# A minibinder against an Alistipes β-hydroxyacyl-ACP dehydratase

The binder covers a surface of β-hydroxyacyl-ACP dehydratase from Alistipes made of an exposed β-strand edge, a neighboring helix with a hydrophobic face, and the loop leading into that helix. The 73-residue starting design pairs a strand with this edge and rests its second and third helices beside it. All structures and binding effects described here come from computation, not experiment.

Target sequence: MKLLNDFFSIVHSEDTPDGCGYTLRLNADHAIFQAHFPGNPITPGVCIIQIVSELLELQTQQKPELRNIANVKFLNILSPQEHPEVQAEIRLAADENGNYKIKAALKSGDTLFAQLSIRYADDSES

Starting binder: QKLDIELSFDLRPKGTTKKELKARFEKALDKAVDEYAKRNGNLNGEEAKEEIYAFFFYDYENFDKFLKFLLNR

Predicted starting complex, target first:
Amino acid sequence: MKLLNDFFSIVHSEDTPDGCGYTLRLNADHAIFQAHFPGNPITPGVCIIQIVSELLELQTQQKPELRNIANVKFLNILSPQEHPEVQAEIRLAADENGNYKIKAALKSGDTLFAQLSIRYADDSES
Amino acid sequence: QKLDIELSFDLRPKGTTKKELKARFEKALDKAVDEYAKRNGNLNGEEAKEEIYAFFFYDYENFDKFLKFLLNR
Repeated sequence: MKLLNDFFSIVHSEDTPDGCGYTLRLNADHAIFQAHFPGNPITPGVCIIQIVSELLELQTQQKPELRNIANVKFLNILSPQEHPEVQAEIRLAADENGNYKIKAALKSGDTLFAQLSIRYADDSES
Repeated sequence: QKLDIELSFDLRPKGTTKKELKARFEKALDKAVDEYAKRNGNLNGEEAKEEIYAFFFYDYENFDKFLKFLLNR
């Protein structure tokens, strides 16, 4: 884990029929936010993708390898100043080869920050 | 604080050299930059690239950070 319990923490989690829902708390004092950007913290796009990867690692108990990003949309700026907590909805399916197809959304109330459609390989891949 | 950034990366890292991954990564970002410039008609390619990279990366060490951070390479 690169970000979990450092850049963000899980406040609450619950199972759903096709995945998991999370309440995340962003660490506004993190060095990443100080660098990106001083006085105006903005969650970097790579960090959003990595958060989803780490939540998948928790859910599957496997270290996923990013295979491709079919599509990711960044719709609103996610700032820990305005949204110290964010909801992550993760839907996942494994294919016949043990790869994971993920659809994820980060949101707060009616504000949608990001939508992701990503494919990962599990650690059983040689 | 609305964004209009859409990215797509078809990197397929298994069996691919670091040099080939870098080329695919740069090509995918160039495409995303071009699409962003089209959607934001007042931006040239360099301005669009600057906005995409500034949002996406937190320290501007683009490829090596991408490899270590997202691909574990």

Each mutant is made from, and compared with, the incumbent, meaning the best design so far. Residues belong to the binder unless marked as the target's.

## The strand edge and its neighbors

The first mutant carries E6I. In the binder's strand, E6 hydrogen-bonds to target N71 and lies against target N71 and K73. The change is predicted to be tolerated, with no gain, so the starting design remains the incumbent. I6 keeps only the contact with target K73, while L11 picks up target I69. The glutamate's hydrogen bond appears dispensable.

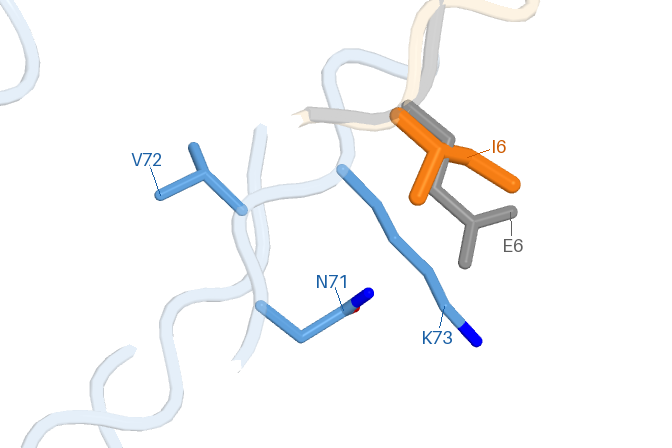
E6I beside target N71, V72 and K73, with the old side chain gray, the new one orange and target residues blue. Here and below, any dashes link polar atoms that lie close in one sampled model; some don't hold up in repeat predictions, and the text doesn't count them.

E6K reverses the charge at the same position and comes with F56E in the second helix. F56 sits against target G45, V46, I49 and F74, and its backbone hydrogen-bonds to the first two. This mutant is predicted to bind far worse, and it cannot be placed reliably on the target. Burying a carboxylate among nonpolar residues is a plausible cause, though the pair does not separate the two changes.

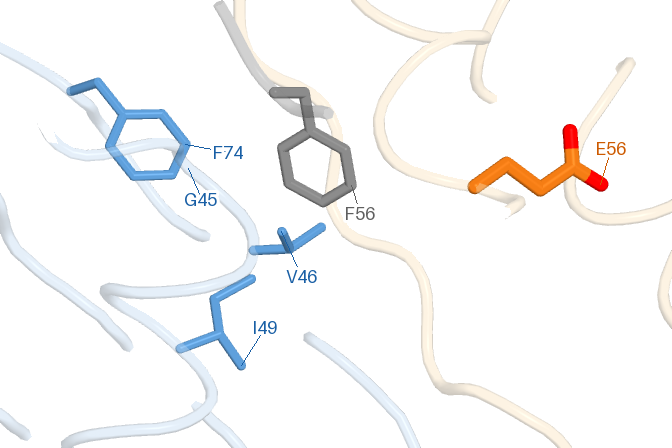
F56E, laid onto the incumbent's pose, with target G45, V46, I49 and F74.

K2L replaces a lysine in the N-terminal loop that only grazes target L75 and N76. Predicted affinity is essentially unchanged, and the change is not kept. Leucine is just as loosely engaged, which suggests that this position has little surface to bury.

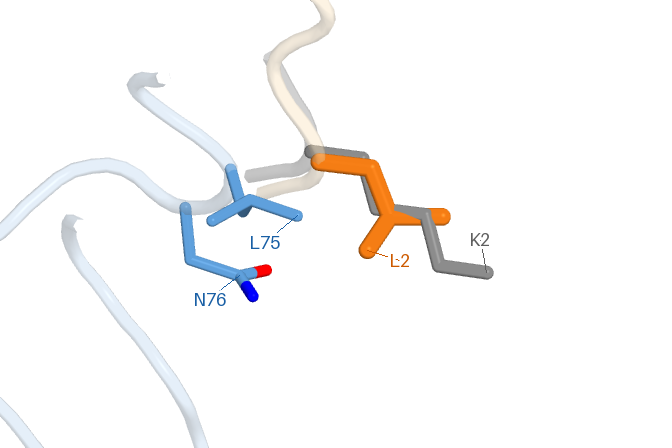
K2L near target L75 and N76.

Q1W and Y58K alter two loops together. Q1 touches target I77 and shares a backbone hydrogen bond with it, while Y58 covers target I32, H36, P44 and V46. Predicted affinity decreases sharply. W1 still touches target I77 but loses the hydrogen bond, and K58 leaves the tyrosine's patch for target F37. Either loss could matter, and lysine seems poorly suited to that largely nonpolar patch.

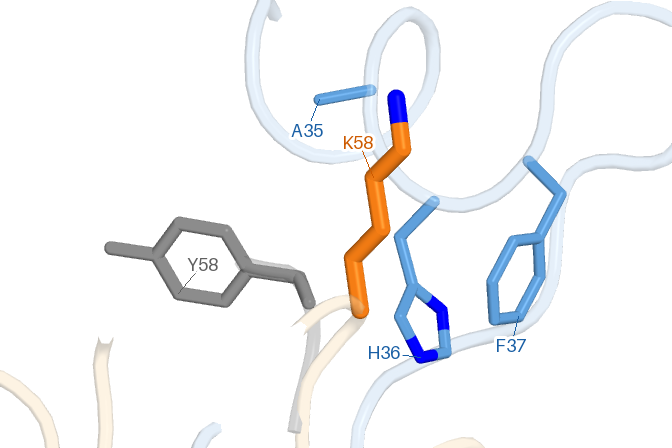
Y58K with target A35, H36 and F37, the old binder laid onto the new pose.

E6L puts leucine in place of the glutamate that meets target N71 and K73. It is predicted to be highly damaging, and no dependable bound arrangement emerges. Losing the hydrogen bond cannot be the whole reason, since isoleucine loses it too. The preference of β-branched residues for strands may distinguish the two isomers, but the contacts do not explain the difference.

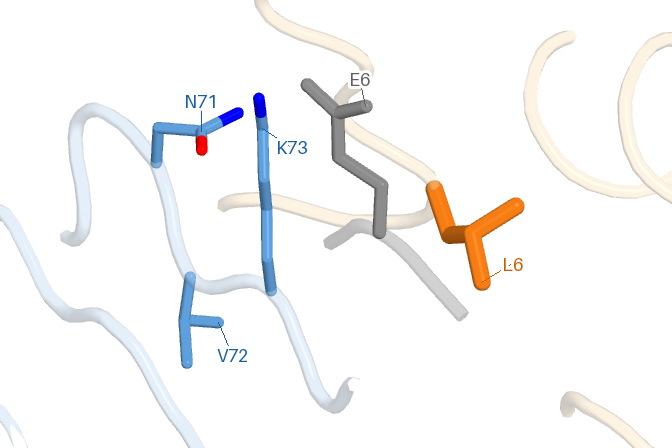
E6L, superimposed on the incumbent's pose, beside target N71, V72 and K73.

## The target helix and flanking loops

The next mutant combines L3G with F69L. L3 nestles against target F74, L75, N76 and I77, with a backbone hydrogen bond to target L75. F69, in the third helix, touches target K2, V46 and Q50. The pair is predicted to bind worse. G3 makes no lasting contact, Q1 lets go of target I77, and L69 retains only target Q50. The N-terminus seems to lose an anchor, although either change may contribute to the decline.

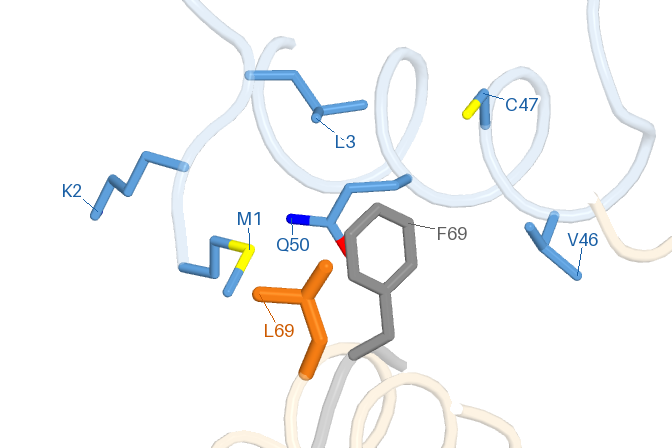
F69L among target M1, K2, L3, V46, C47 and Q50.

Y58T shortens the loop side chain lying over target I32, H36, P44 and V46. The mutant is predicted to bind about as well as the incumbent, which stays. T58 still reaches target H36 and P44, and N72 gains a contact with target K63. Threonine may cover enough of the patch to stand in for the ring.

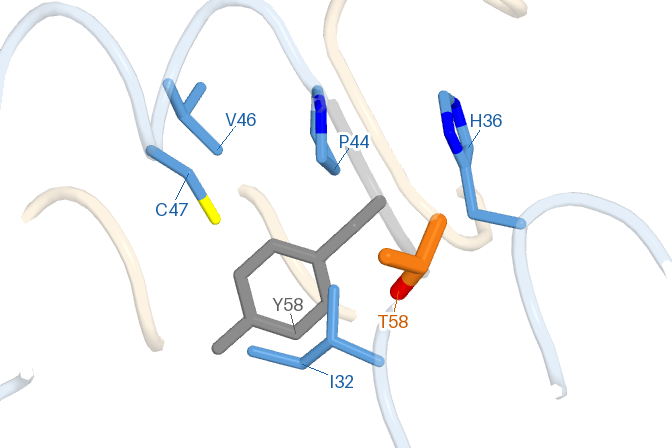
Y58T with target I32, H36, P44, V46 and C47.

F69G and L70M change neighbors in the third helix, where F69 meets target K2, V46 and Q50 and L70 meets target I49 and L66. Together they are predicted to be tolerated, but neither is carried forward. G69 has no stable contact, and M70 merely brushes target E65. The contacts do not explain why giving up this packing costs so little.

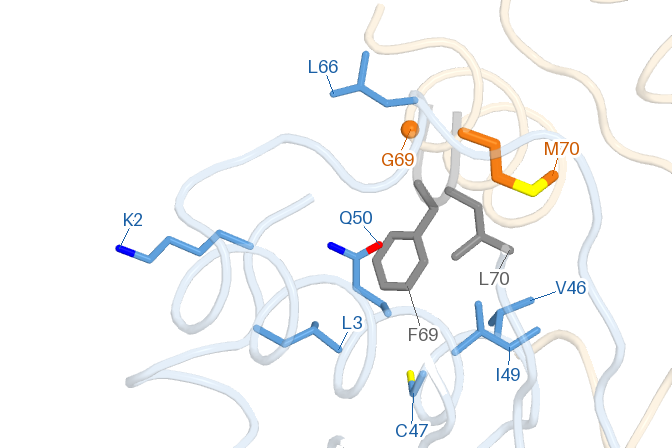
F69G and L70M with target K2, L3, V46, C47, I49, Q50 and L66.

A54G and F55Y come together in the second helix. The backbone of A54 hydrogen-bonds to target H36, while F55 lies against target I42, G45 and F74 and bonds to the backbone of that glycine. Predicted affinity increases, and this mutant becomes the incumbent. Those contacts all persist, and Y55 adds its own backbone hydrogen bond to target H36. Farther away, D10 forms a salt bridge with target R67, L11 reaches target A70, and the backbone bond of F9 moves from target I69 to A70. Glycine may let the backbone settle while tyrosine preserves the aromatic packing, but neither change can be credited alone.

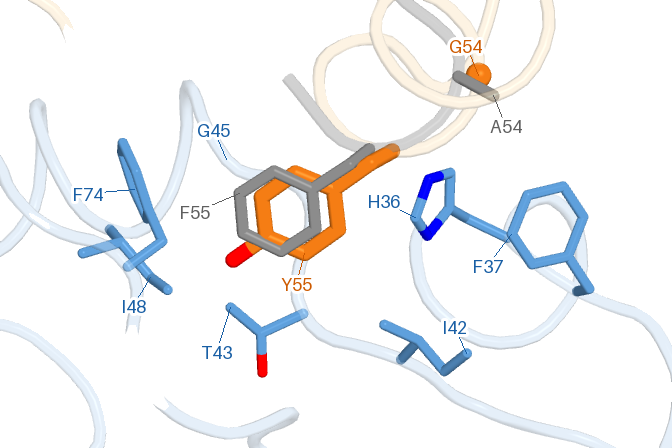
A54G and F55Y with target H36, F37, I42, T43, G45, I48 and F74.

D10N is paired with K14P. D10, in the strand, makes the salt bridge to target R67, whereas the loop residue K14 hardly reaches target E65. The combination is predicted to be damaging. N10 only skims target R67, N68 and I69, and P14 scarcely meets that arginine. A neutral amide cannot replace the charge pairing, which may account for the loss, though proline could also distort the loop.

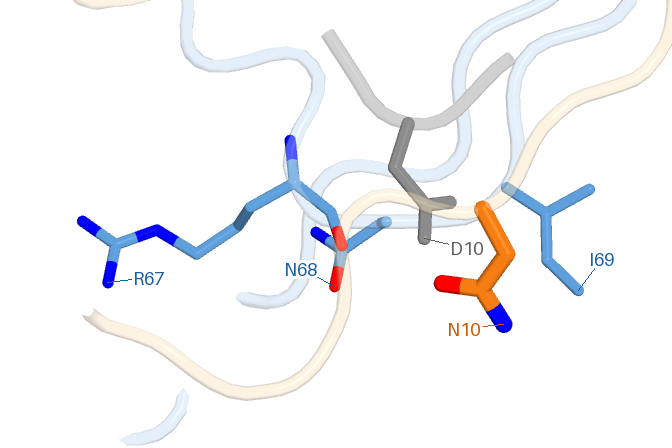
D10N beside target R67, N68 and I69.

Y58G removes the side chain that, in this incumbent, rests on target I32 and H36. The mutant is predicted to bind much worse. G58 makes only glancing contact with target H36 and F37, and the D10 salt bridge disappears. Taken with the threonine result, this suggests that the position needs some packing, or a less flexible backbone than glycine gives.

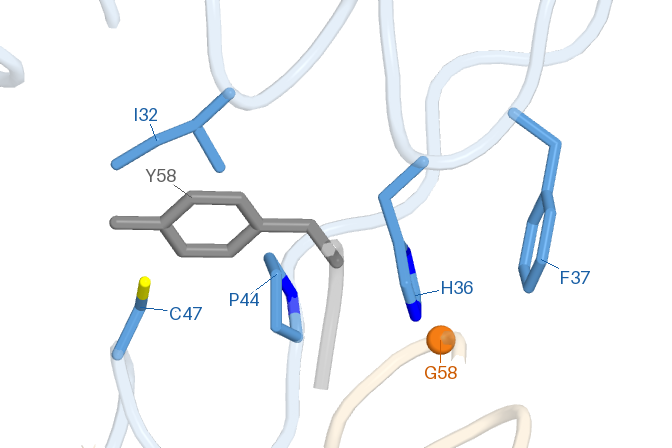
Y58G with target I32, H36, F37, P44 and C47.

F69L now appears alone, replacing a ring that lies along target Q50, S53 and E54. Predicted affinity decreases. L69 holds only target Q50, the D10 salt bridge is lost, and L11 shifts its contacts. Reduced coverage of the helix may contribute, but size alone is an inadequate explanation, because glycine here is tolerated alongside L70M in the starting design.

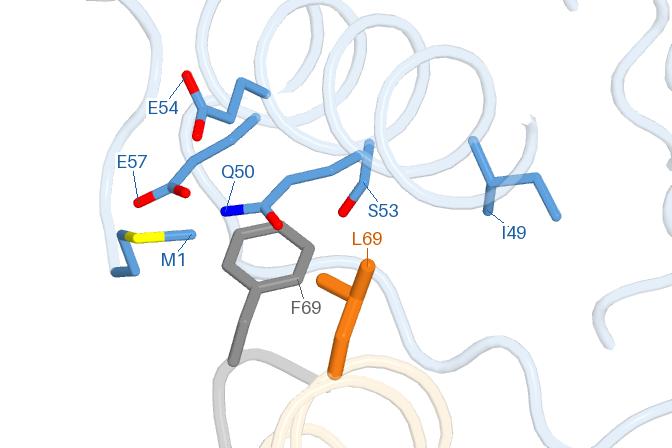
F69L with target M1, I49, Q50, S53, E54 and E57.

N62L replaces a third-helix asparagine at the fringe of target V46. The change is predicted to be advantageous and joins A54G and F55Y in the incumbent. L62 settles against target P44 and V46, although L11 loses a backbone hydrogen bond to target N68. Leucine probably buries this nonpolar spot more effectively than the similarly sized polar amide.

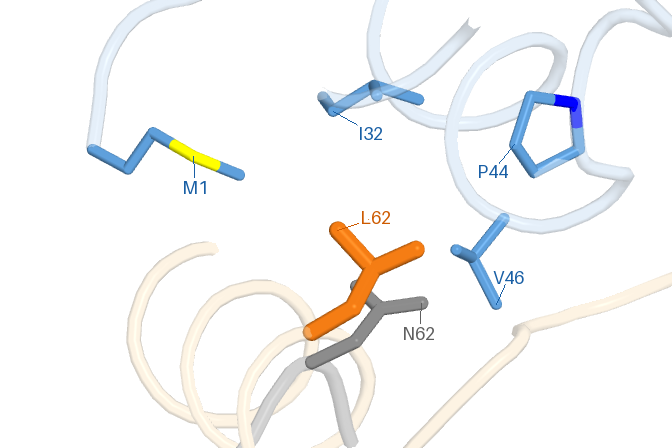
N62L with target M1, I32, P44 and V46.

## The hydrophobic face around target V46 and I49

F9V changes a strand residue whose ring touches target I49 and whose backbone pairs with target A70. Predicted affinity holds roughly steady, and the incumbent is retained. V9 loses the side-chain contact but keeps the hydrogen bond. Valine suits β-strands, so preserving the pairing may be sufficient here.

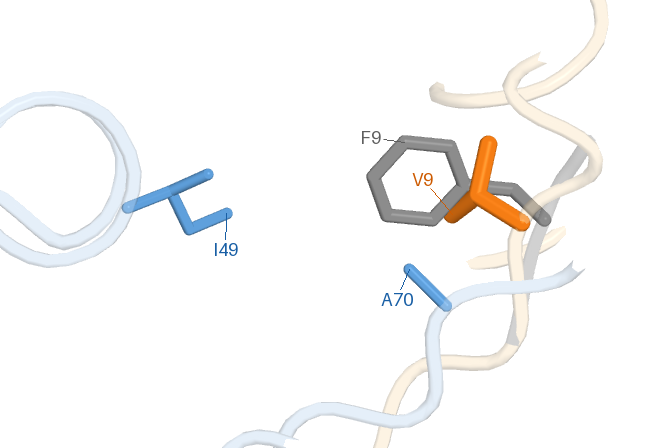
F9V beside target I49 and A70.

F66V makes the same substitution in the third helix, where F66 presses on target V46 and I49. This mutant is predicted to bind far worse. V66 touches target I49 and Q50 but not target V46. F25 also loses target V46, and Y58 loses target H36. The ring likely supports a wider hydrophobic cluster, and valine is also less favorable in a helix.

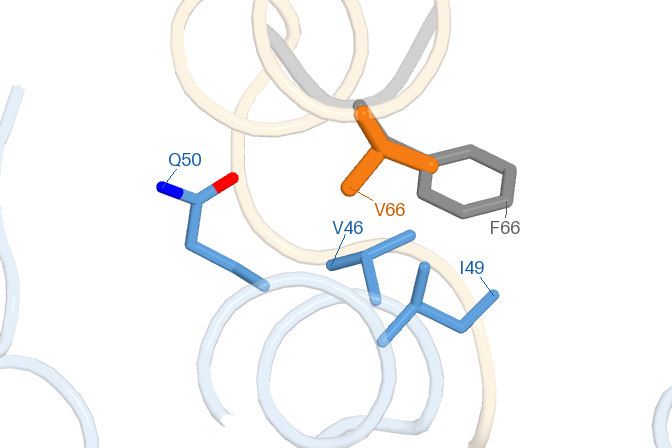
F66V with target V46, I49 and Q50, the old binder laid onto the new pose.

F9Y adds a hydroxyl to the ring that meets target I49, on the residue paired with target A70. The change is predicted to be severely damaging, leaving the binder's placement uncertain. Since the smaller valine is tolerated, the likely problem is a polar group forced into a tight, nonpolar space.

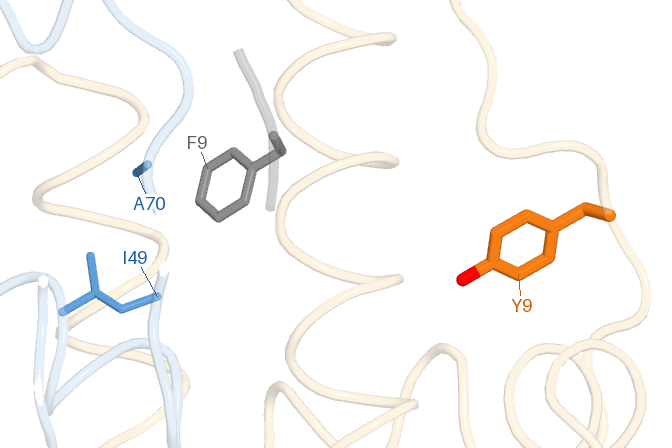
F9Y, overlaid on the incumbent's pose, with target I49 and A70.

F56E, on its own, replaces the ring lying against target G45, V46 and F74, at a position whose backbone bonds to the first two. Predicted affinity decreases steeply, and no trustworthy pose remains. This change is therefore enough to disrupt the modelled interface, probably by trading aromatic packing for a buried charge.

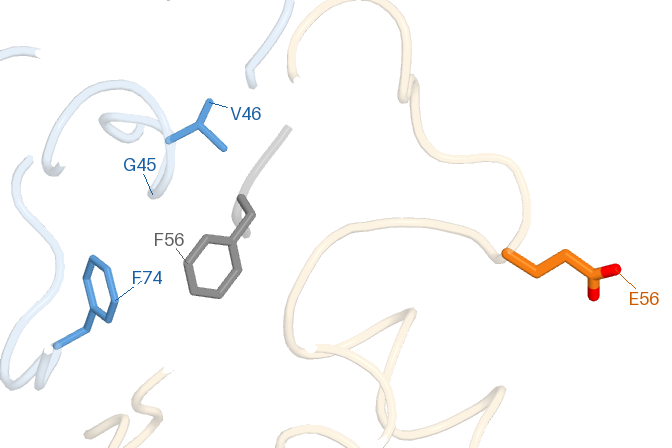
F56E, placed on the incumbent's pose, with target G45, V46 and F74.

## The whole interface

The best design overall carries A54G, F55Y and N62L. It is predicted to bind far better than the starting design, and its interface is modelled with confidence.

Final binder: QKLDIELSFDLRPKGTTKKELKARFEKALDKAVDEYAKRNGNLNGEEAKEEIYGYFFYDYELFDKFLKFLLNR

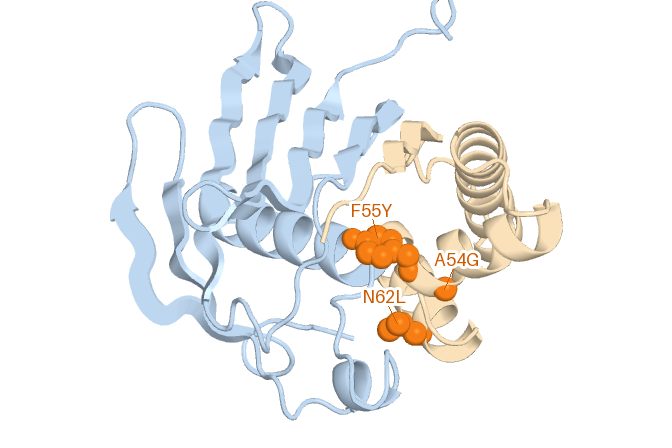
The final complex, with the target pale blue, the binder pale orange and side chains that differ from the start as orange spheres.

The predictions favor a binder that pairs its backbone with the target's edge from A70 to I77, with L3 lying over one end, and surrounds target P44, G45, V46 and I49 with hydrophobic side chains. That means phenylalanine at 56 and 66 and leucine at 62, with G54 and Y55 together offering backbone hydrogen bonds to target H36. Position 58 favors a side chain that packs near that histidine, either tyrosine or threonine, and position 9 accepts nonpolar phenylalanine or valine. Phenylalanine is preferred to leucine at 69. An acid at 10, facing target R67, may help, although the evidence for it, as for L3, comes from a double mutant.

The predictions argue against glutamate at 56, tyrosine at 9, valine at 66, glycine at 58 and leucine at 6. They favor added hydrophobicity where it meets nonpolar target surface, as at 62, and show no gain from it at the loosely engaged position 2.